# Fitting a nanobody to the FKBP-type domain of trigger factor

The surface this nanobody covers is a patch made mostly of strands and loops, with polar and nonpolar side chains intermingled. It belongs to the FKBP-type PPIase domain of trigger factor from Chlorobaculum parvum. All structures and binding effects described here are computed, and none has been measured.

Target sequence: GDTLIGDVTKLDADGNAVENGKNENHHFNLEYLPADNPFRMALEGRKAGDSVEVNVEPKEEGGEAIRYRVDVKEVKRLELP

Starting nanobody: QLQLVESGGGLVQAGGSLRLSCTASGSTNIMGWFRQGPGKEREFVAVIYLFIDETYYVDSVKGRFTISRDNAKNTLYLQMNSLKSEDTAVYYCAAVSRSDPSRFYWGKGTRVTVSS

Here is the predicted structure of the unmutated complex.
Amino acid sequence: GDTLIGDVTKLDADGNAVENGKNENHHFNLEYLPADNPFRMALEGRKAGDSVEVNVEPKEEGGEAIRYRVDVKEVKRLELP
Amino acid sequence: QLQLVESGGGLVQAGGSLRLSCTASGSTNIMGWFRQGPGKEREFVAVIYLFIDETYYVDSVKGRFTISRDNAKNTLYLQMNSLKSEDTAVYYCAAVSRSDPSRFYWGKGTRVTVSS
């Protein structure tokens, strides 16, 4: 499918959800993500009910990697209007 | 309902630059730009995933276009540099509303014409 819908939770170093770090029903259009994007790599092929951790490397020197958990709720095909 | 209003289109010579703007009437999770050239289907240009702070571009614009967002103004930008005649199109802002994530919302578009 072209679009994956899931709940995305940012995690702290202990694996706990950070305050205001949850985004429910987040859309991922996997087709528009590069093949090496960490969300595409982790989410491609997943199904509703899967739970996947995604580690995003820092974009800036000296930055901290950000950990996310994605709880997949739905996978559907995106149709452009 | 989420409303999207584009601006900043116009006529520009090849090699020139334009900045497009799109103001959203409400909170969004995902915003992006699509374009439709003469006689062509609408195609993806760029997207920003606001919660995860990730941006992605179609290959033909990488290194030339930059998508960005001013959260305080609820405004999405597309900085278009080194424009080519093939960039001529109506550019559409698109978004997924935070309050109604089951729908894509579309602006009415802003025309960009790149002359040689």
């Amino acid at each position: 499918g072209d679009t994956l819908i899931g709940d995305v939770t940012k995690l702290d170093a202990d694996g706990n959800a950070v305050e205001n770090g949850k985004n429910e029903n987040h859309h991922f259009n996997l087709e528009y993500l590069p093949a090496d994007n960490p969300f595409r790599m982790a989410l491609e092929g997943r199904k509703a009910g899967d739970s996947v951790e995604v580690n995003v490397e820092p974009k800036e020197e000296g930055g901290e990697a950000i950990r996310y958990r994605v709880d997949v709720k739905e996978v559907k095909r995106l149709e452009l209007p | 309902q989420l409303q999207l209003v584009e601006s900043g289109g116009g006529l520009v010579q090849a090699g020139g630059s334009l900045r497009l703007s799109c103001t959203a009437s409400g909170s969004t999770n995902i915003m992006g730009w699509f374009r439709q050239g003469p006689g062509k289907e609408r195609e993806f240009v760029a997207v920003i995933y606001l919660f995860i702070d990730e941006t992605y571009y179609v290959d033909s614009v990488k290194g030339r276009f930059t998508i960005s967002r001013d959260n305080a103004k609820n405004t999405l930008y597309l900085q278009m540099n080194s424009l080519k005649s093939e960039d001529t199109a109506v550019y559409y802002c698109a978004a997924v509303s935070r309050s109604d994530p089951s729908r894509f919302y579309w602006g009415k578009g802003t025309r960009v014409t790149v002359s040689s």

Residues are numbered sequentially along each chain, without an antibody numbering scheme. Each variant is made from, and compared with, the best design so far, called the baseline.

## 1. Position 56

What does glutamine in place of the binder's Tyr56 do?

Prediction: It is harmless, and the baseline stays. Neither design settles convincingly on the target, so contacts cannot explain the result.

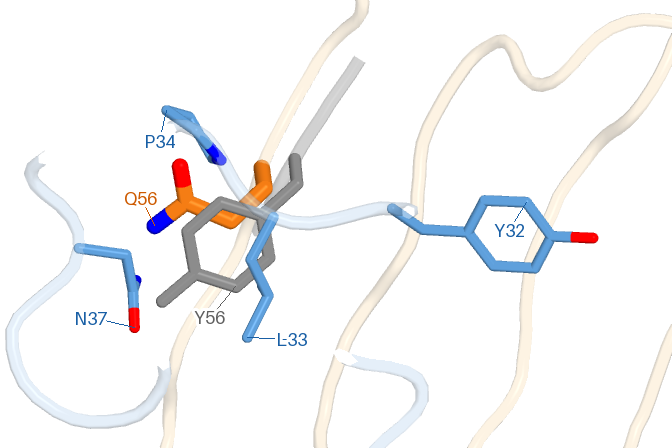
Glutamine (orange) in place of Tyr56 (gray), with target Tyr32, Leu33, Pro34 and Asn37 in blue. Only one of the repeated predictions is pictured each time, with dashes for its possible hydrogen bonds; the description keeps to bonds found in a majority of the models.

## 2. Position 54

How does the binder fare with serine in place of Glu54?

Prediction: It fares about the same, and serine is not kept. Removing the negative charge leaves the binder's placement uncertain.

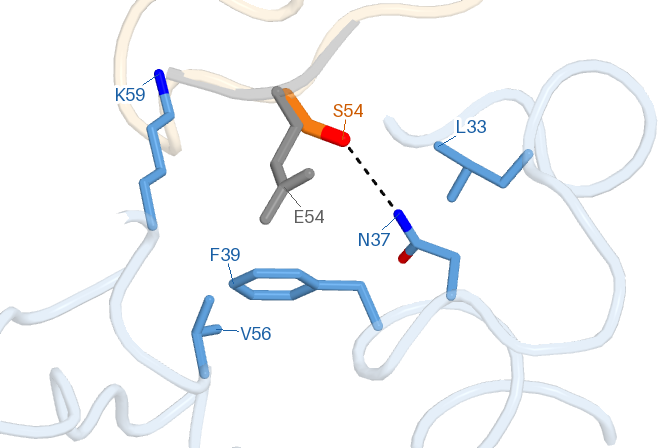
Serine in place of Glu54, with target Leu33, Asn37 and Lys59.

## 3. Position 54

What about threonine in place of the binder's Glu54?

Prediction: The modelled interface improves, and Thr54 joins the baseline. The binder now has a credible placement, with Thr54 grazing target Leu33, Pro34 and Asn37. Serine also removed the charge, so threonine's extra methyl group and branched shape may be what suits this loop.

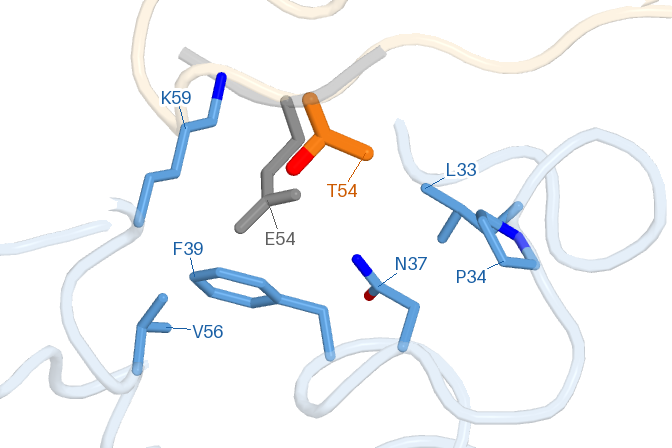
Threonine in place of Glu54, with target Leu33, Pro34 and Asn37.

## 4. Position 104

What follows from tyrosine in place of the binder's Phe104?

Prediction: The substitution is helpful and is carried forward. The ring still rests on target Leu78 and now also meets target His27, while a hydrogen bond forms to target Asn29. Elsewhere, binder Tyr49 gains contact with target Tyr32. The added hydroxyl plausibly suits this polar strand, at least in this baseline.

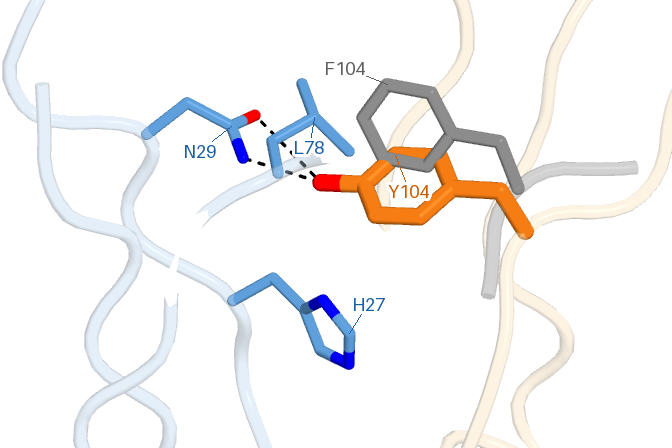
Tyrosine in place of Phe104, with target His27, Asn29 and Leu78.

## 5. Positions 30 and 56

What happens with threonine in place of the binder's Ile30 and methionine in place of its Tyr56?

Prediction: Together they improve the modelled interface, and both are kept. Ile30 lay against target His27, whereas the smaller, more polar threonine only brushes target His26 and His27. Methionine covers target Tyr32, Leu33 and Pro34, as tyrosine did. Binder Asn29 gains a hydrogen bond to the backbone of target Glu24, and binder Tyr49 shifts its packing from target Tyr32 to His26. This variant alone cannot apportion the credit.

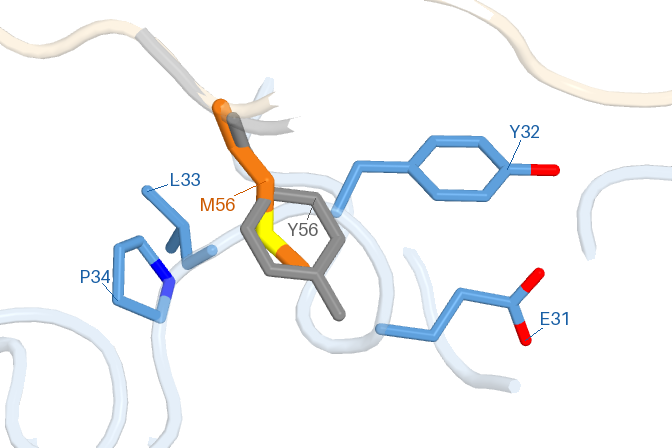
Methionine in place of Tyr56, with target Tyr32, Leu33 and Pro34.

## 6. Positions 29 and 56

How does the binder respond to leucine in place of Asn29 and tyrosine in place of Met56?

Prediction: The modelled interface deteriorates, so neither is kept. Leucine leans on target Asn25 but loses asparagine's hydrogen bonds to target Asn23 and the Glu24 backbone. Tyrosine retains methionine's partners. New hydrogen bonds from binder Thr30 and Tyr104 do not rescue the pair. The lost polar contacts are a plausible cause, though the substitutions are not separated here.

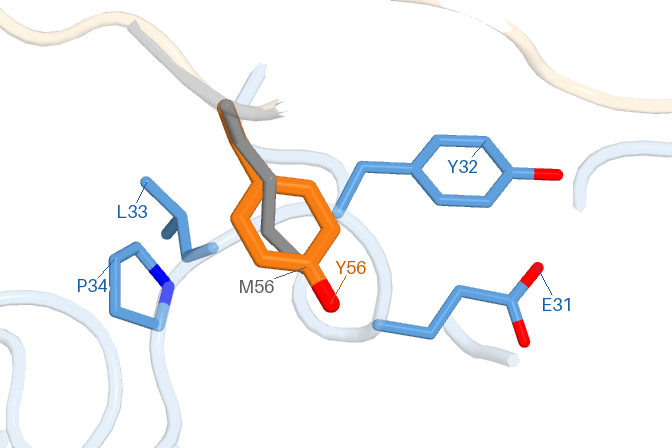
Tyrosine in place of Met56, with target Tyr32, Leu33 and Pro34.

## 7. Position 53

What is the effect of glutamate in place of the binder's Asp53?

Prediction: It is harmless, and the baseline stands. A salt bridge with target Lys59 gives way to a backbone hydrogen bond with the same residue, suggesting that the charge pairing is dispensable.

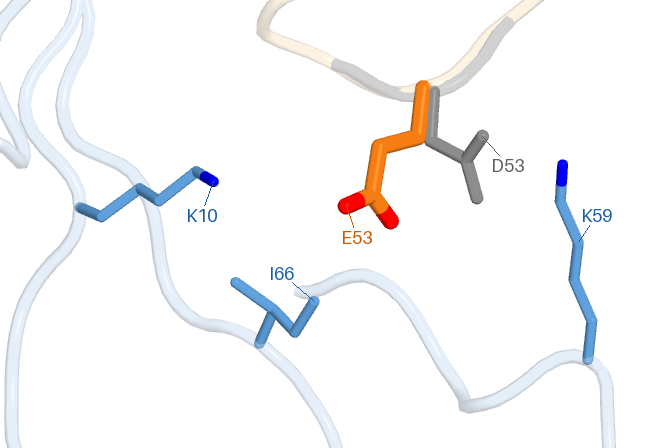
Glutamate in place of Asp53, with target Lys10, Lys59 and Ile66.

## 8. Position 56

What does tyrosine in place of the binder's Met56 do alone?

Prediction: The modelled interface holds steady, and Met56 stays. Either side chain covers target Tyr32, Leu33 and Pro34. Binder Thr30 gains a hydrogen bond while binder Phe51 and Ile52 lose some packing. Since this exchange is neutral, Leu29 probably caused the harm in variant 6, and Thr30 the gain in variant 5.

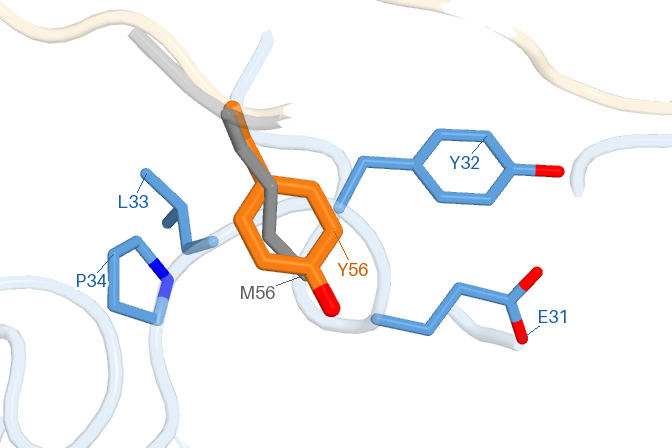
Tyrosine in place of Met56, with target Glu31 through Pro34.

## 9. Positions 53 and 102

What comes of glutamine in place of both Asp53 and Ser102 in the binder?

Prediction: The pair is harmless but is not adopted. Gln53 gives up the salt bridge to target Lys59 and only skims target Lys10 and Ile66. Gln102 preserves the backbone hydrogen bond to target Lys76 and adds a hydrogen bond to target Glu74. The loss and gain may cancel, or both may matter little.

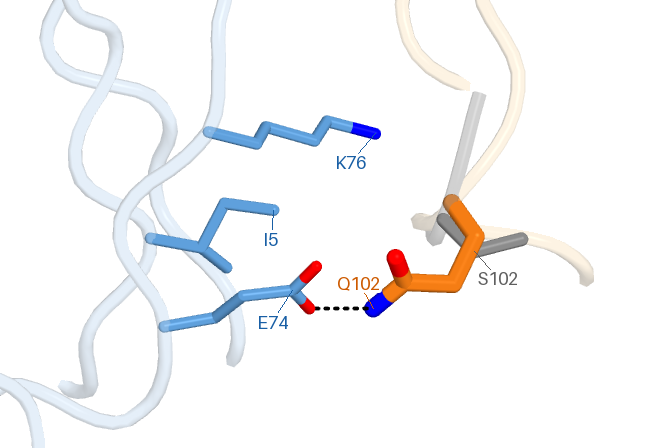
Glutamine in place of Ser102, with target Ile5, Glu74 and Lys76.

## 10. Position 98

How does serine in place of the binder's Arg98 fare?

Prediction: It is harmless, and the baseline is unchanged. A glancing contact moves from target Asn23 to Asn25. Binder Asn29 also loses its hydrogen bonds to target Asn23 and Glu24, so those bonds alone seem insufficient to explain variant 6.

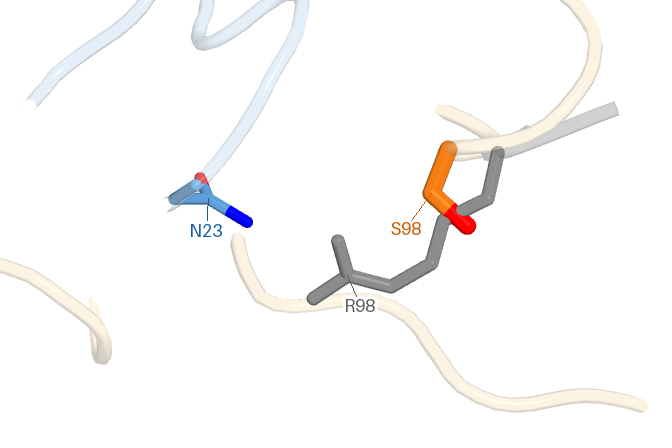
Serine in place of Arg98, with target Asn23.

## 11. Positions 29 and 49

What happens with lysine in place of the binder's Asn29 and aspartate in place of its Tyr49?

Prediction: The modelled interface deteriorates sharply, and both are discarded. Lysine keeps the hydrogen bond to the target's Glu24 backbone but loses that to Asn23. Tyr49 lay against target His26 and Leu33, hydrogen bonding to target Asn29 and the backbone of target Asn29 and Tyr32. The short, charged aspartate reaches only His26, through packing and a hydrogen bond. Losing the ring's reach is probably costly, but either substitution could be responsible.

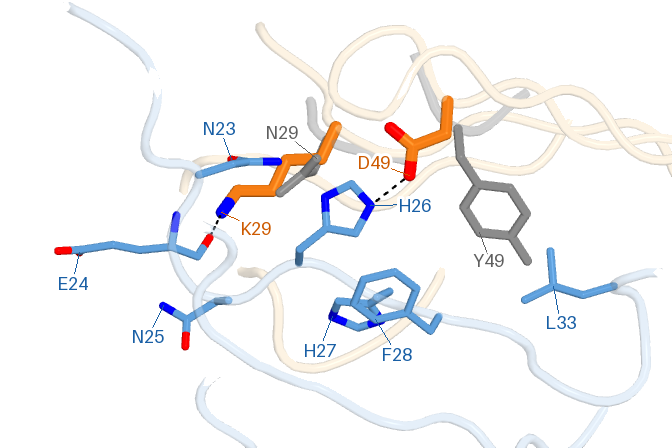
Aspartate in place of Tyr49 and lysine in place of Asn29, with target Asn23 through Phe28 and Leu33.

## 12. Position 29

What does tyrosine in place of the binder's Asn29 do?

Prediction: It is very harmful, and Asn29 stays. The ring lies against target Asn25 and His27, giving up the hydrogen bonds to target Asn23 and Glu24. Despite some new contacts elsewhere, binder Tyr49 loses its hydrogen bond to target Asn29, and binder Arg42 leaves target Pro81. Leucine, lysine and tyrosine are all bulkier than asparagine, so crowding beside this target loop may explain why their variants suffer.

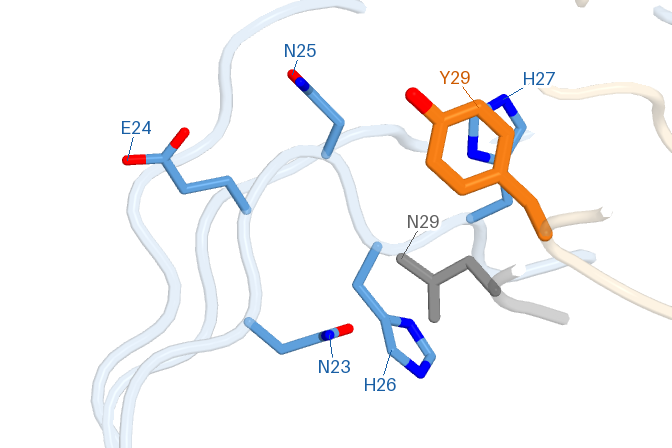
Tyrosine in place of Asn29, with target Asn23 through His27.

## 13. Position 104

What follows from phenylalanine in place of the binder's Tyr104?

Prediction: The reversal is harmless, though Tyr104 remains in the baseline. Phenylalanine loses the hydrogen bonds to target His27 and Asn29 but sits against target Asn29 and Leu78. The hydroxyl's benefit in variant 4 apparently depends on the surrounding sequence, and the contacts do not show why.

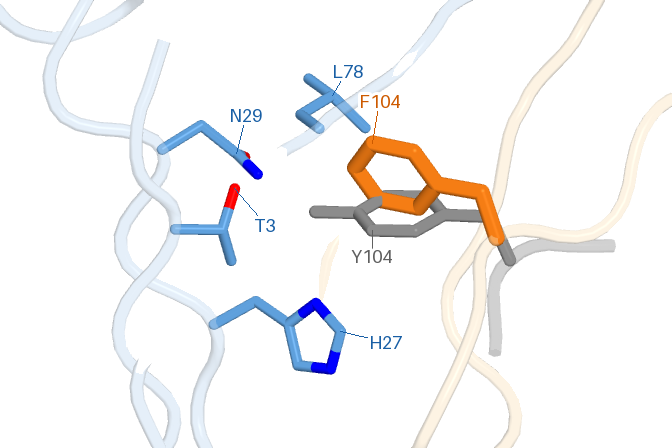
Phenylalanine in place of Tyr104, with target Thr3, His27, Asn29 and Leu78.

## 14. Positions 30 and 56

How does the binder respond to serine in place of Thr30 and tyrosine in place of Met56?

Prediction: The modelled interface is about as good, and neither is adopted. Serine still grazes target His27, and tyrosine covers the same target loop as methionine. Either small polar residue seems acceptable at position 30.

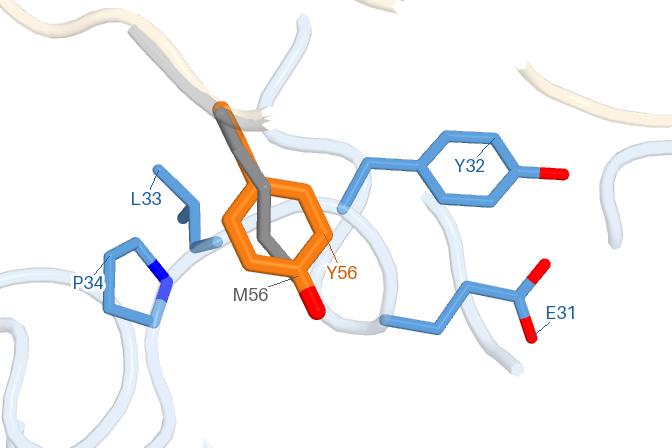
Tyrosine in place of Met56, with target Tyr32, Leu33 and Pro34.

## 15. Position 51

What is the effect of tyrosine in place of the binder's Phe51?

Prediction: It is harmful, so Phe51 stays. Both rings nestle against target Val8, Lys10, Gly21, Lys22 and Asn23, and tyrosine adds hydrogen bonds to the backbone of Gly21 and Lys22. These contacts do not explain the decline. Accommodating the hydroxyl and stripping away its water may cost more than the bonds return.

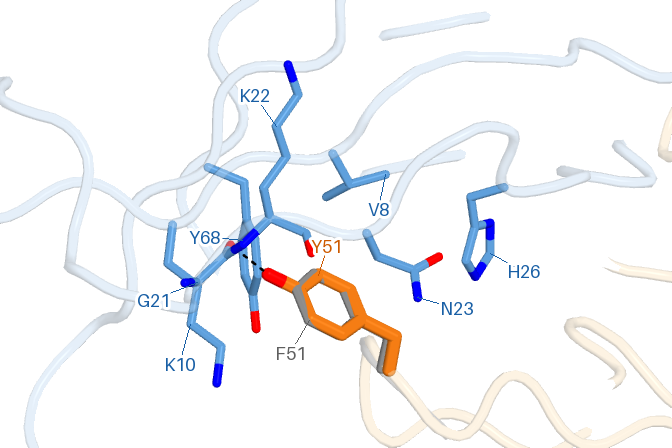
Tyrosine in place of Phe51, with target Val8, Lys10 and Gly21 through Asn23.

## What this target wants from a binder

The best design is variant 5, which carries Thr30, Thr54, Met56 and Tyr104. Its modelled interface is far better than the starting design's, and is predicted with moderate confidence.

Final nanobody: QLQLVESGGGLVQAGGSLRLSCTASGSTNTMGWFRQGPGKEREFVAVIYLFIDTTMYVDSVKGRFTISRDNAKNTLYLQMNSLKSEDTAVYYCAAVSRSDPSRYYWGKGTRVTVSS

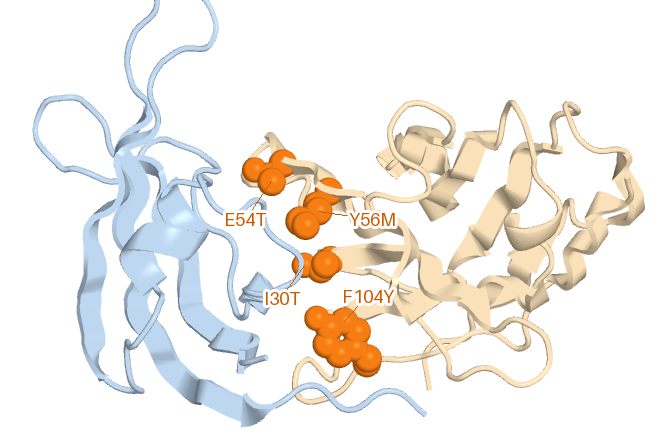
The final complex, with the target pale blue, the binder pale orange and the substituted side chains as orange spheres.

The predictions favor an interface built on the binder's aromatic residues. Tyr49 spans target His26 to Leu33, Phe51 sits by target Val8 and the Gly21 loop, and a ring at 104 meets target Leu78. Binder Phe34, Phe44 and Trp106 cover target Tyr32, Leu80 and Pro81, although they were never varied.

Around these, the predictions favor a binder with compact asparagine at 29, a small polar residue at 30, threonine at 54, and methionine or tyrosine at 56. Positions 53, 98 and 102 tolerate the polar substitutions tried. The predictions argue against a bulkier side chain at 29, an added hydroxyl on Phe51, and aspartate at 49 together with lysine at 29.